Client: What surface does this nanobody cover on its target, a bacterial cupin type-2 domain-containing protein?

Target: MEIRRADSRPSSKGPDEYFTGSVRIDPLIEAPDPARVRASSVTFEPGARTAWHTHPLGQTLIVTAGRGWVQEWGGPKKEIGPGDVVWIPPGVKHWHGATSTTQMTHIAIQEAFEGKAVEWLEKVSDEEYDA

Starting nanobody: QVQLVESGGGLVQSGDSLRLSCTASGRISLIYRMGWYRQAPGKRRELVADIYNNGSTFYADSVKGRFTISRDNTKDTVYLQMNSLKPEDTAVYYCNAYVIFLERDYWGKGTQVTVSS

Predicted structure:
Amino acid sequence: MEIRRADSRPSSKGPDEYFTGSVRIDPLIEAPDPARVRASSVTFEPGARTAWHTHPLGQTLIVTAGRGWVQEWGGPKKEIGPGDVVWIPPGVKHWHGATSTTQMTHIAIQEAFEGKAVEWLEKVSDEEYDA
Amino acid sequence: QVQLVESGGGLVQSGDSLRLSCTASGRISLIYRMGWYRQAPGKRRELVADIYNNGSTFYADSVKGRFTISRDNTKDTVYLQMNSLKPEDTAVYYCNAYVIFLERDYWGKGTQVTVSS
């Protein structure tokens, strides 16, 4: 059994390659083989968001604070708030982030498949974000 | 890509010390955490110790006080100083690195540590 204390785990800034705006990532669990779970708490400043991306075994988002957006490719942008749970199926191209006026924090949970849990795609433009 | 190469394993007697090293190459600036796992025959791979990119360390209870993880000033090499070795420490020791934004682990090929009575 491992107890990793909240004050011992460093935060990381989301790199401009995969994120727009200011994003803080607080890793929670990166379970070793044979477990596959990866989880982080992710905080988006207003206007900040992920690039478009997919997960080979899907992704669960659990909103813990603030208000945000989620959008599937080809679908409408949908607002999410505290306590909402989002299931994104395997291979579905999507993005998520904060609203333009409010910070948003969510837990992200995904599973590695053959050691990989994410495929990053193009960035979400201001036009796409504002649409 | 991140590549990991371990060294320092071997055969020692109970009570002896060994020092393992692991050198990372490739996109090492993306590494969030590096560390050591071990696997004895018939057992699952288990965490031994790791070190975060800010220098914070974590140890499994079974090695606390006997093992020390540290990092070279260039931050491409981590060390595991293993003191007061016991037969129960006999395992293949694997280096691991985690890259947070790719959500991906990288593994070395492992180095054998054998502790005889």

Consultant: It covers the target's N-terminal stretch, including R4, P10, P15, E17 and Y18, the strand residues I25, P27, E30, R38 and Q110, and a C-terminal segment reaching W120. Numbering is sequential along each chain, with no antibody scheme. The structures here are computed, as is every verdict on whether binding rises, falls or holds.

Client: Binder R27, in CDR1, forms a salt bridge with target E17. What does R27->N do?

Consultant: Predicted binding is about the same. N27 makes no lasting target contact, so the bridge seems to add little, perhaps because it is exposed to water. The starting design remains the template for further mutations.

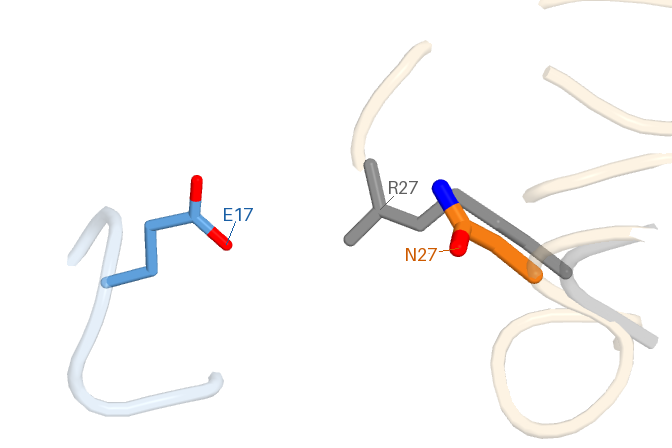
R27->N is shown near target E17, with the old side chain gray, the new one orange and target residues blue. Dashes in these pictures mark polar contacts in a single prediction; a bond that most other predictions lack is treated as absent in the text.

Client: CDR2's D50 pairs with target R4. CDR3's F101 nestles among target S12 through P15, Y18 and I25, its backbone hydrogen-bonded to W120. What about D50->P/F101->H?

Consultant: This mutant is predicted to bind far more weakly, with no reliable placement on the target. Proline removes a charge partner and histidine makes a hydrophobic contact more polar; either could be responsible.

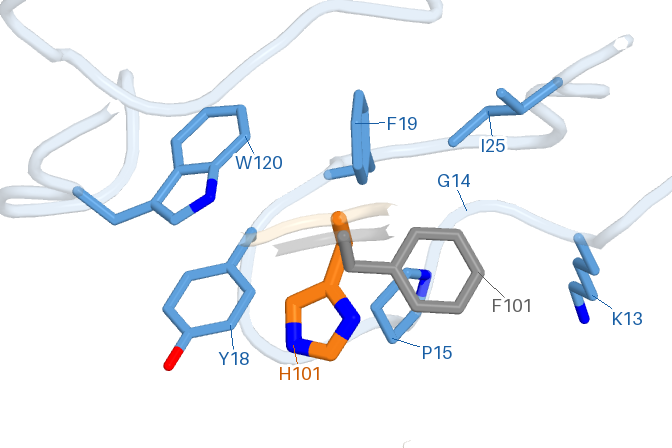
F101->H is shown with target K13, G14, P15, Y18, F19, I25 and W120.

Client: L30, in CDR1, has no consistent contact with the target. How does L30->Y fare?

Consultant: It is expected to help, and this mutant becomes the template. Y30 rests against target P15 and hydrogen-bonds to E17. Tyrosine probably suits the spot because it offers a flat ring to the proline and a hydroxyl to the carboxylate.

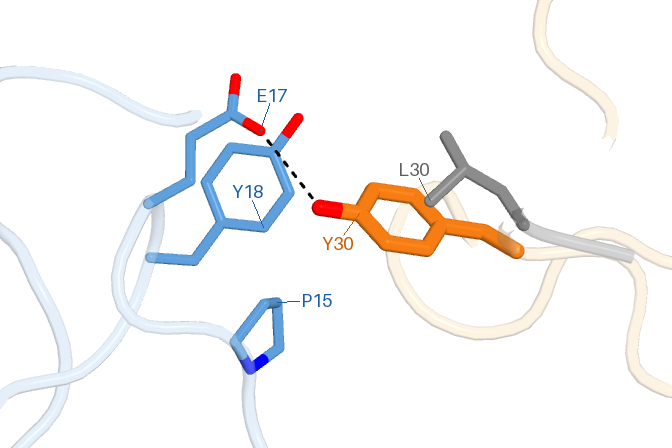
L30->Y is shown with target P15, E17 and Y18.

Client: CDR1's Y32 lies against target P10 and P27 and hydrogen-bonds to the P10 backbone. CDR3's Y98 contacts target E30 and R38. What happens with Y32->S/Y98->L?

Consultant: The pair is expected to hurt badly, and the binding geometry becomes uncertain. Serine probably cannot span the prolines, and leucine offers the charged residues neither ring nor hydroxyl, though the effects cannot be separated.

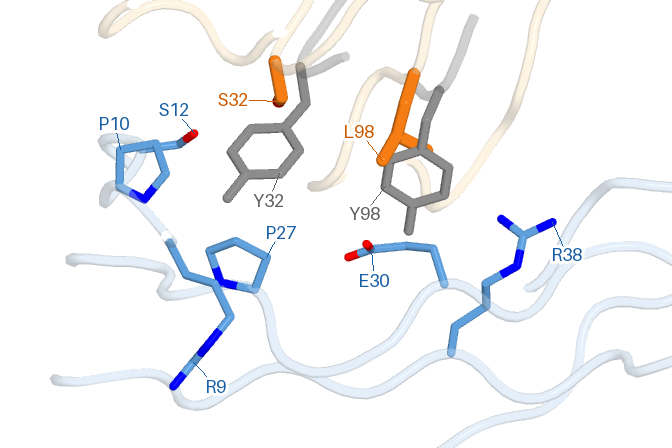
Y32->S/Y98->L is shown with target R9, P10, S12, P27, E30 and R38.

Client: In CDR2, N54 touches target P10, and F58 covers target E2 and R4. What about N54->W/F58->E?

Consultant: Much weaker binding is predicted, without a trustworthy model of the complex. Tryptophan may crowd the proline, while glutamate replaces a ring with a negative charge near target E2.

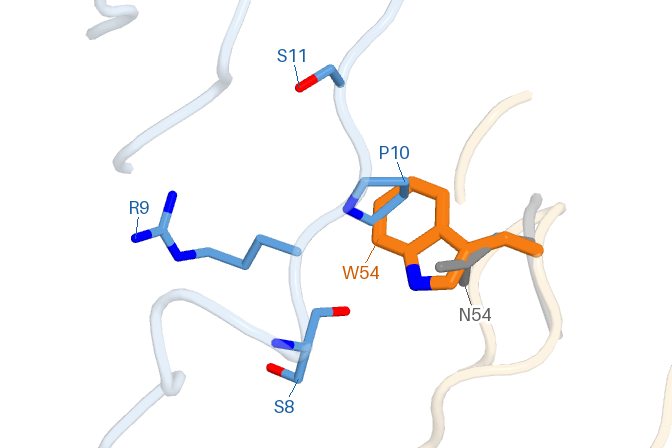
N54->W is overlaid on the template's pose beside target S8, R9, P10 and S11.

Client: In CDR3, Y98 meets target E30 and R38, I100 sits on target I25 and P27, and L102 grazes target Y18, A117 and V118. What does Y98->Q/I100->Y/L102->F do?

Consultant: It is expected to hurt greatly, leaving no dependable bound arrangement. The new rings may be too bulky, or losing the ring at binder position 98 may be costly.

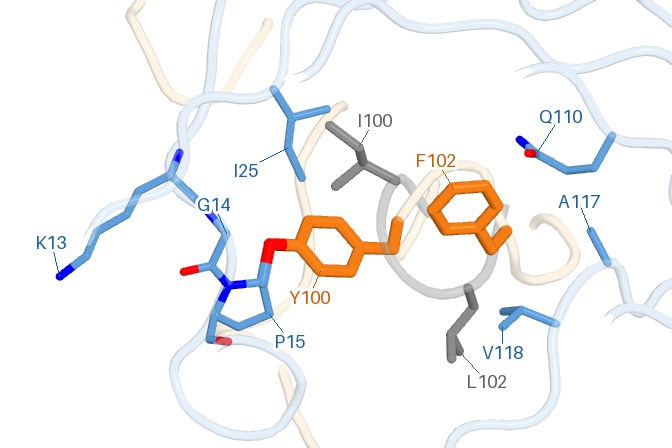
I100->Y/L102->F is shown with target K13, G14, P15, I25, Q110, A117 and V118.

Client: CDR2's Y52 hydrogen-bonds to target R4 and leans on R9 and P10. Binder N53 skims target P10 and S12, and S56 skims target S8. And Y52->R/N53->P/S56->A?

Consultant: The mutant is predicted to bind far more weakly and cannot be placed with confidence. An arginine facing target arginines may be repelled, and proline could distort the loop.

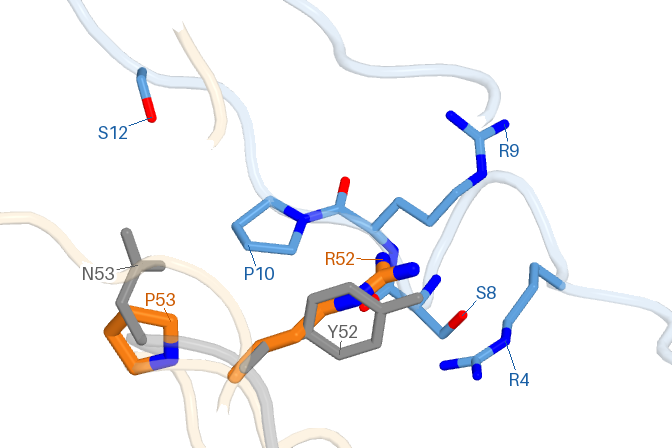
Y52->R/N53->P is overlaid on the template's pose beside target R4, S8, R9, P10 and S12.

Client: Binder Y30 engages target P15 and E17. CDR1's R33 bridges to target E30 while near the similarly charged R4, and CDR3's R104 contacts target G115. What about Y30->G/R33->H/R104->H?

Consultant: A large loss in binding is predicted. G30 no longer engages the target, and H33 makes a hydrogen bond to target E30 in place of the salt bridge. H104 touches target G115 and K116 and hydrogen-bonds to the G115 backbone, but the CDR1 losses apparently outweigh that.

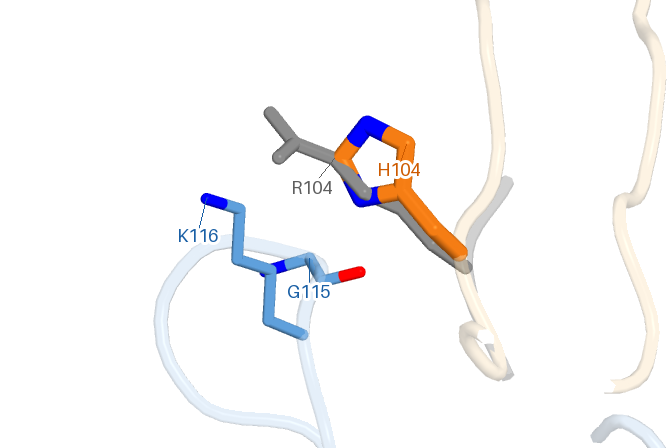
R104->H is shown with target G115 and K116.

Client: With binder R33 paired to target E30 near R4, and I100 on target I25 and P27, how does R33->K/I100->L fare?

Consultant: It is predicted to bind more tightly, and both mutations enter the template. K33 keeps the salt bridge and stays near target R4, L100 keeps the same partners, and binder F101 loses contact with target G14. These contacts don't explain the gain, and neither mutation can take sole credit.

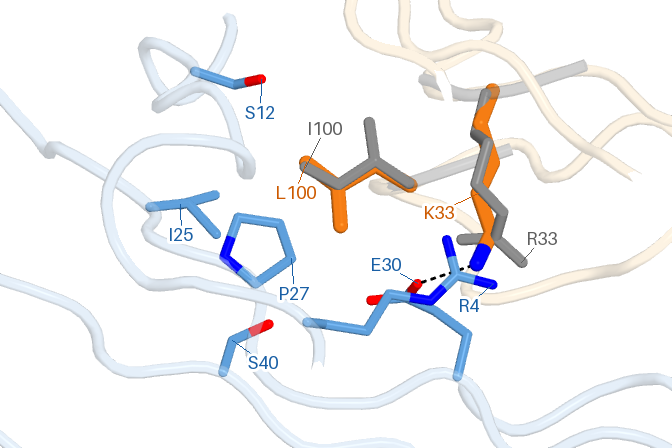
R33->K/I100->L is shown with target R4, S12, I25, P27, E30 and S40.

Client: I28, in CDR1, makes no regular target contact. What does I28->T do?

Consultant: It is expected to make little difference, so the template stands. T28 also stays off the target, which probably explains the tolerance, although binder S56 now settles against target S8.

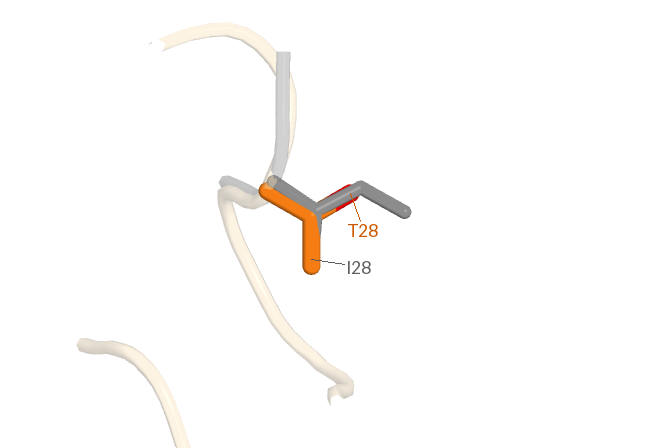
I28->T is shown with no target residue close enough to draw.

Client: Binder Y32 contacts target P10 and P27, and Y52 contacts target R4, R9 and P10, each with a hydrogen bond. What about Y32->L/Y52->K?

Consultant: Binding is predicted to be far weaker, with no convincing docked structure. Both rings around target P10 are gone, leucine cannot make a side-chain hydrogen bond, and lysine brings positive charge toward arginines. Any of these could contribute.

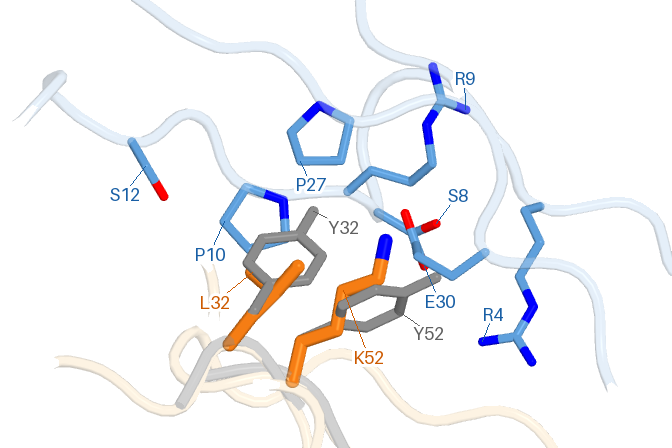
Y32->L/Y52->K is overlaid on the template's pose beside target R4, S8, R9, P10, S12, P27 and E30.

Client: Binder Y30 meets target P15 and E17, and F58 meets target E2 and R4. CDR3's E103 lies along target R38, Q110 and A117, hydrogen-bonding to Q110. And Y30->A/F58->P/E103->D?

Consultant: These are expected to hurt severely, and where the binder sits becomes unclear. Losing the aromatic surfaces is a plausible cause, and the shorter aspartate may not reach target Q110.

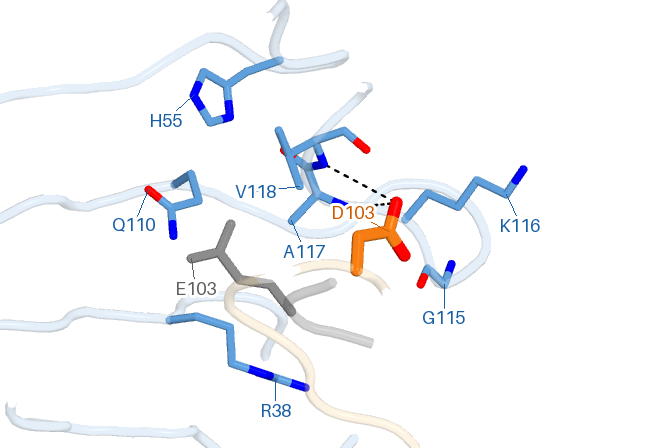
E103->D is shown with target R38, H55, Q110, G115, K116, A117 and V118.

Client: Binder Y98 rests on target E30 and R38, and CDR3's D105 forms a salt bridge with that arginine. What happens with Y98->I/D105->V?

Consultant: The mutant is predicted to bind more weakly. I98 retains only target E30, and V105 just brushes R38 and G115. Among other shifts, binder E103 trades target R38 for V118. Leaving R38 without its ring and acidic partners is the likely cost.

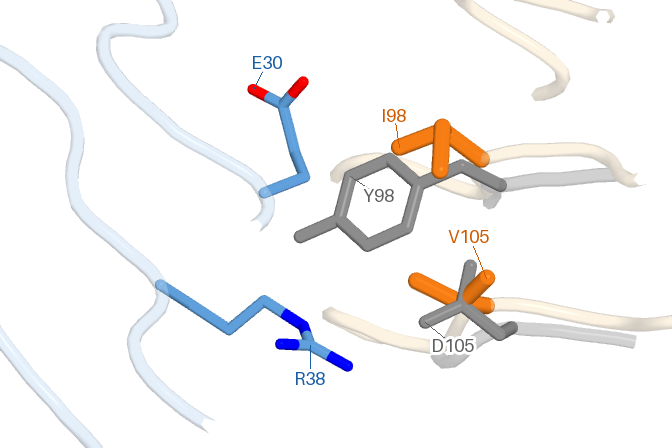
Y98->I/D105->V is shown with target E30 and R38.

Client: Binder R27 pairs with target E17, Y32 engages target P10 and P27, and L100 covers target I25 and P27. What about R27->K/Y32->R/L100->V?

Consultant: The combination is expected to hurt a great deal. K27 hardly reaches target E17, R32 only grazes P10 and S12, and V100 keeps I25 alone. Since the E17 bridge seemed dispensable earlier, lost coverage of the target prolines is the likelier explanation.

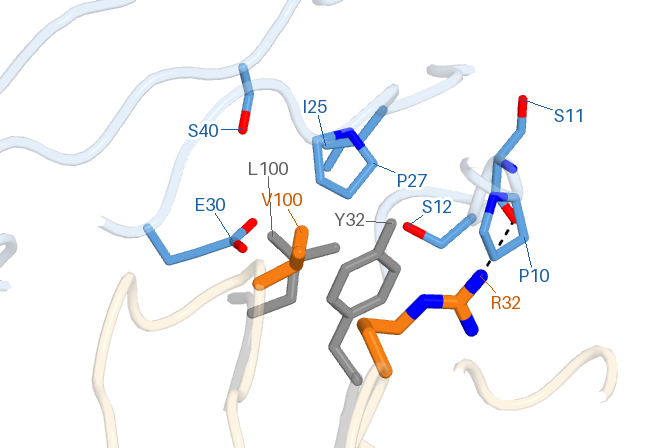
Y32->R/L100->V is shown with target P10, S11, S12, I25, P27, E30 and S40.

Client: Binder S56 lightly touches target S8, CDR3's V99 has no stable target contact, and R104 now only skims target G115. What does S56->N/V99->D/R104->A do?

Consultant: Tighter binding is predicted, and all three join the template. N56 hydrogen-bonds to the backbone of target S8, D99 stays clear of the target, and A104 remains marginal, while binder F101 loses target S12. The longer amide's new bond may explain the gain, as may the more negative charge, but no mutant isolates either.

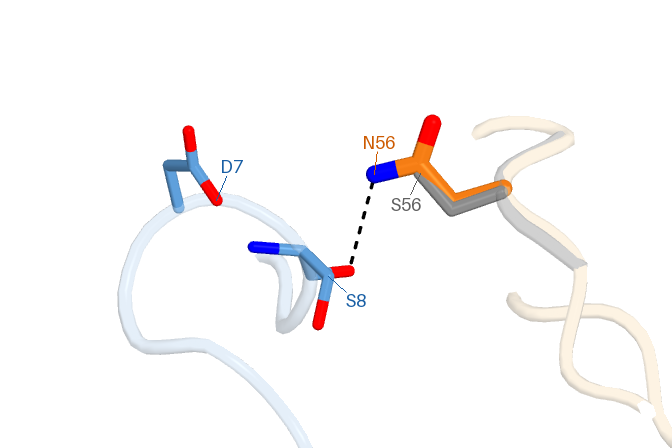
S56->N is shown with target D7 and S8.

Client: Binder F58 lies over target E2 and R4. How does F58->Y fare?

Consultant: Binding is predicted to be essentially unchanged, and the template keeps F58. Y58 preserves those contacts and adds a hydrogen bond to the backbone of target I3, which may merely replace a bond to water.

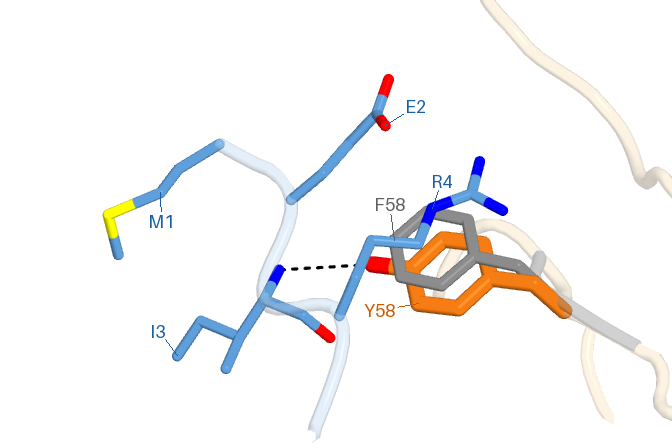
F58->Y is shown with target M1, E2, I3 and R4.

Client: Binder Y30 engages target P15 and E17, and D50 pairs with target R4. F101 sits against target P15, Y18 and I25, with its backbone bond to W120. What about Y30->L/D50->W/F101->Y?

Consultant: This mutant is predicted to bind much more weakly. L30 loses the target contacts. W50 lies against target R4 without a salt bridge, and binder Y52 and F58 lose their hold on that arginine. Y101 keeps the old contacts and adds target S12 and a hydrogen bond to the K13 backbone, so the damage probably comes from the other two mutations.

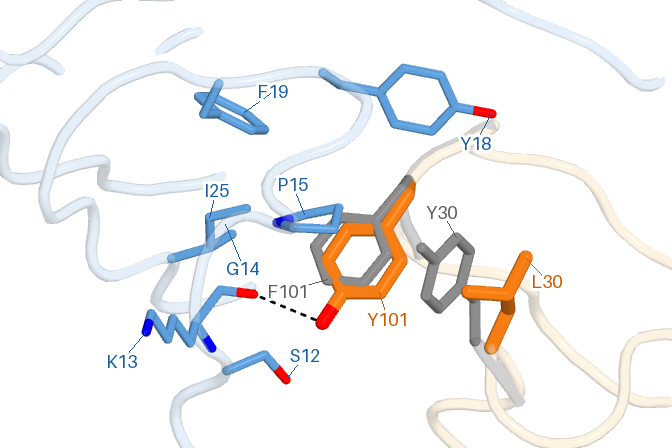
Y30->L/F101->Y is shown with target S12, K13, G14, P15, Y18, F19 and I25.

Client: Which design comes out best overall?

Consultant: The template carrying L30->Y/R33->K/S56->N/V99->D/I100->L/R104->A, which is predicted to bind far more tightly than the start, with a confidently modelled interface.

Its sequence: QVQLVESGGGLVQSGDSLRLSCTASGRISYIYKMGWYRQAPGKRRELVADIYNNGNTFYADSVKGRFTISRDNTKDTVYLQMNSLKPEDTAVYYCNAYDLFLEADYWGKGTQVTVSS

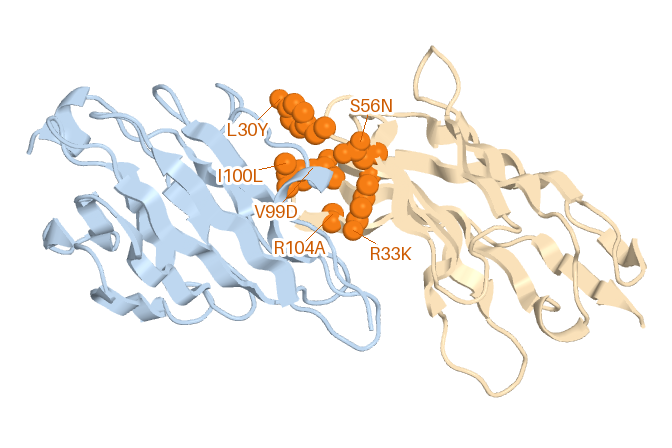
The final complex shows the target in pale blue, the binder in pale orange and side chains that differ from the start as orange spheres.

Client: What does this target want from a binder?

Consultant: The predictions favor rings against its prolines and complementary charges at its charged residues. The clearest case is binder Y30 at target P15 and E17, a gain seen with that mutation alone. Evidence from combined mutations, which is less certain for each position, favors binder Y32 and Y52 around target P10, F101 against P15, Y18 and I25, and an aliphatic side chain such as L100 over P27.

Target R4 appears to suit binder D50 and Y52, with phenylalanine or tyrosine at 58. Target R38 suits binder Y98, E103 and D105, target E30 suits a positive residue such as K33, and binder N56 can reach the target S8 backbone. Binder positions 27 and 28 look tolerant.

The predictions argue against removing those rings or acids, aiming positive charges at the target's arginines, and introducing proline into CDR2. They also show that an extra hydrogen bond alone need not tighten modelled binding.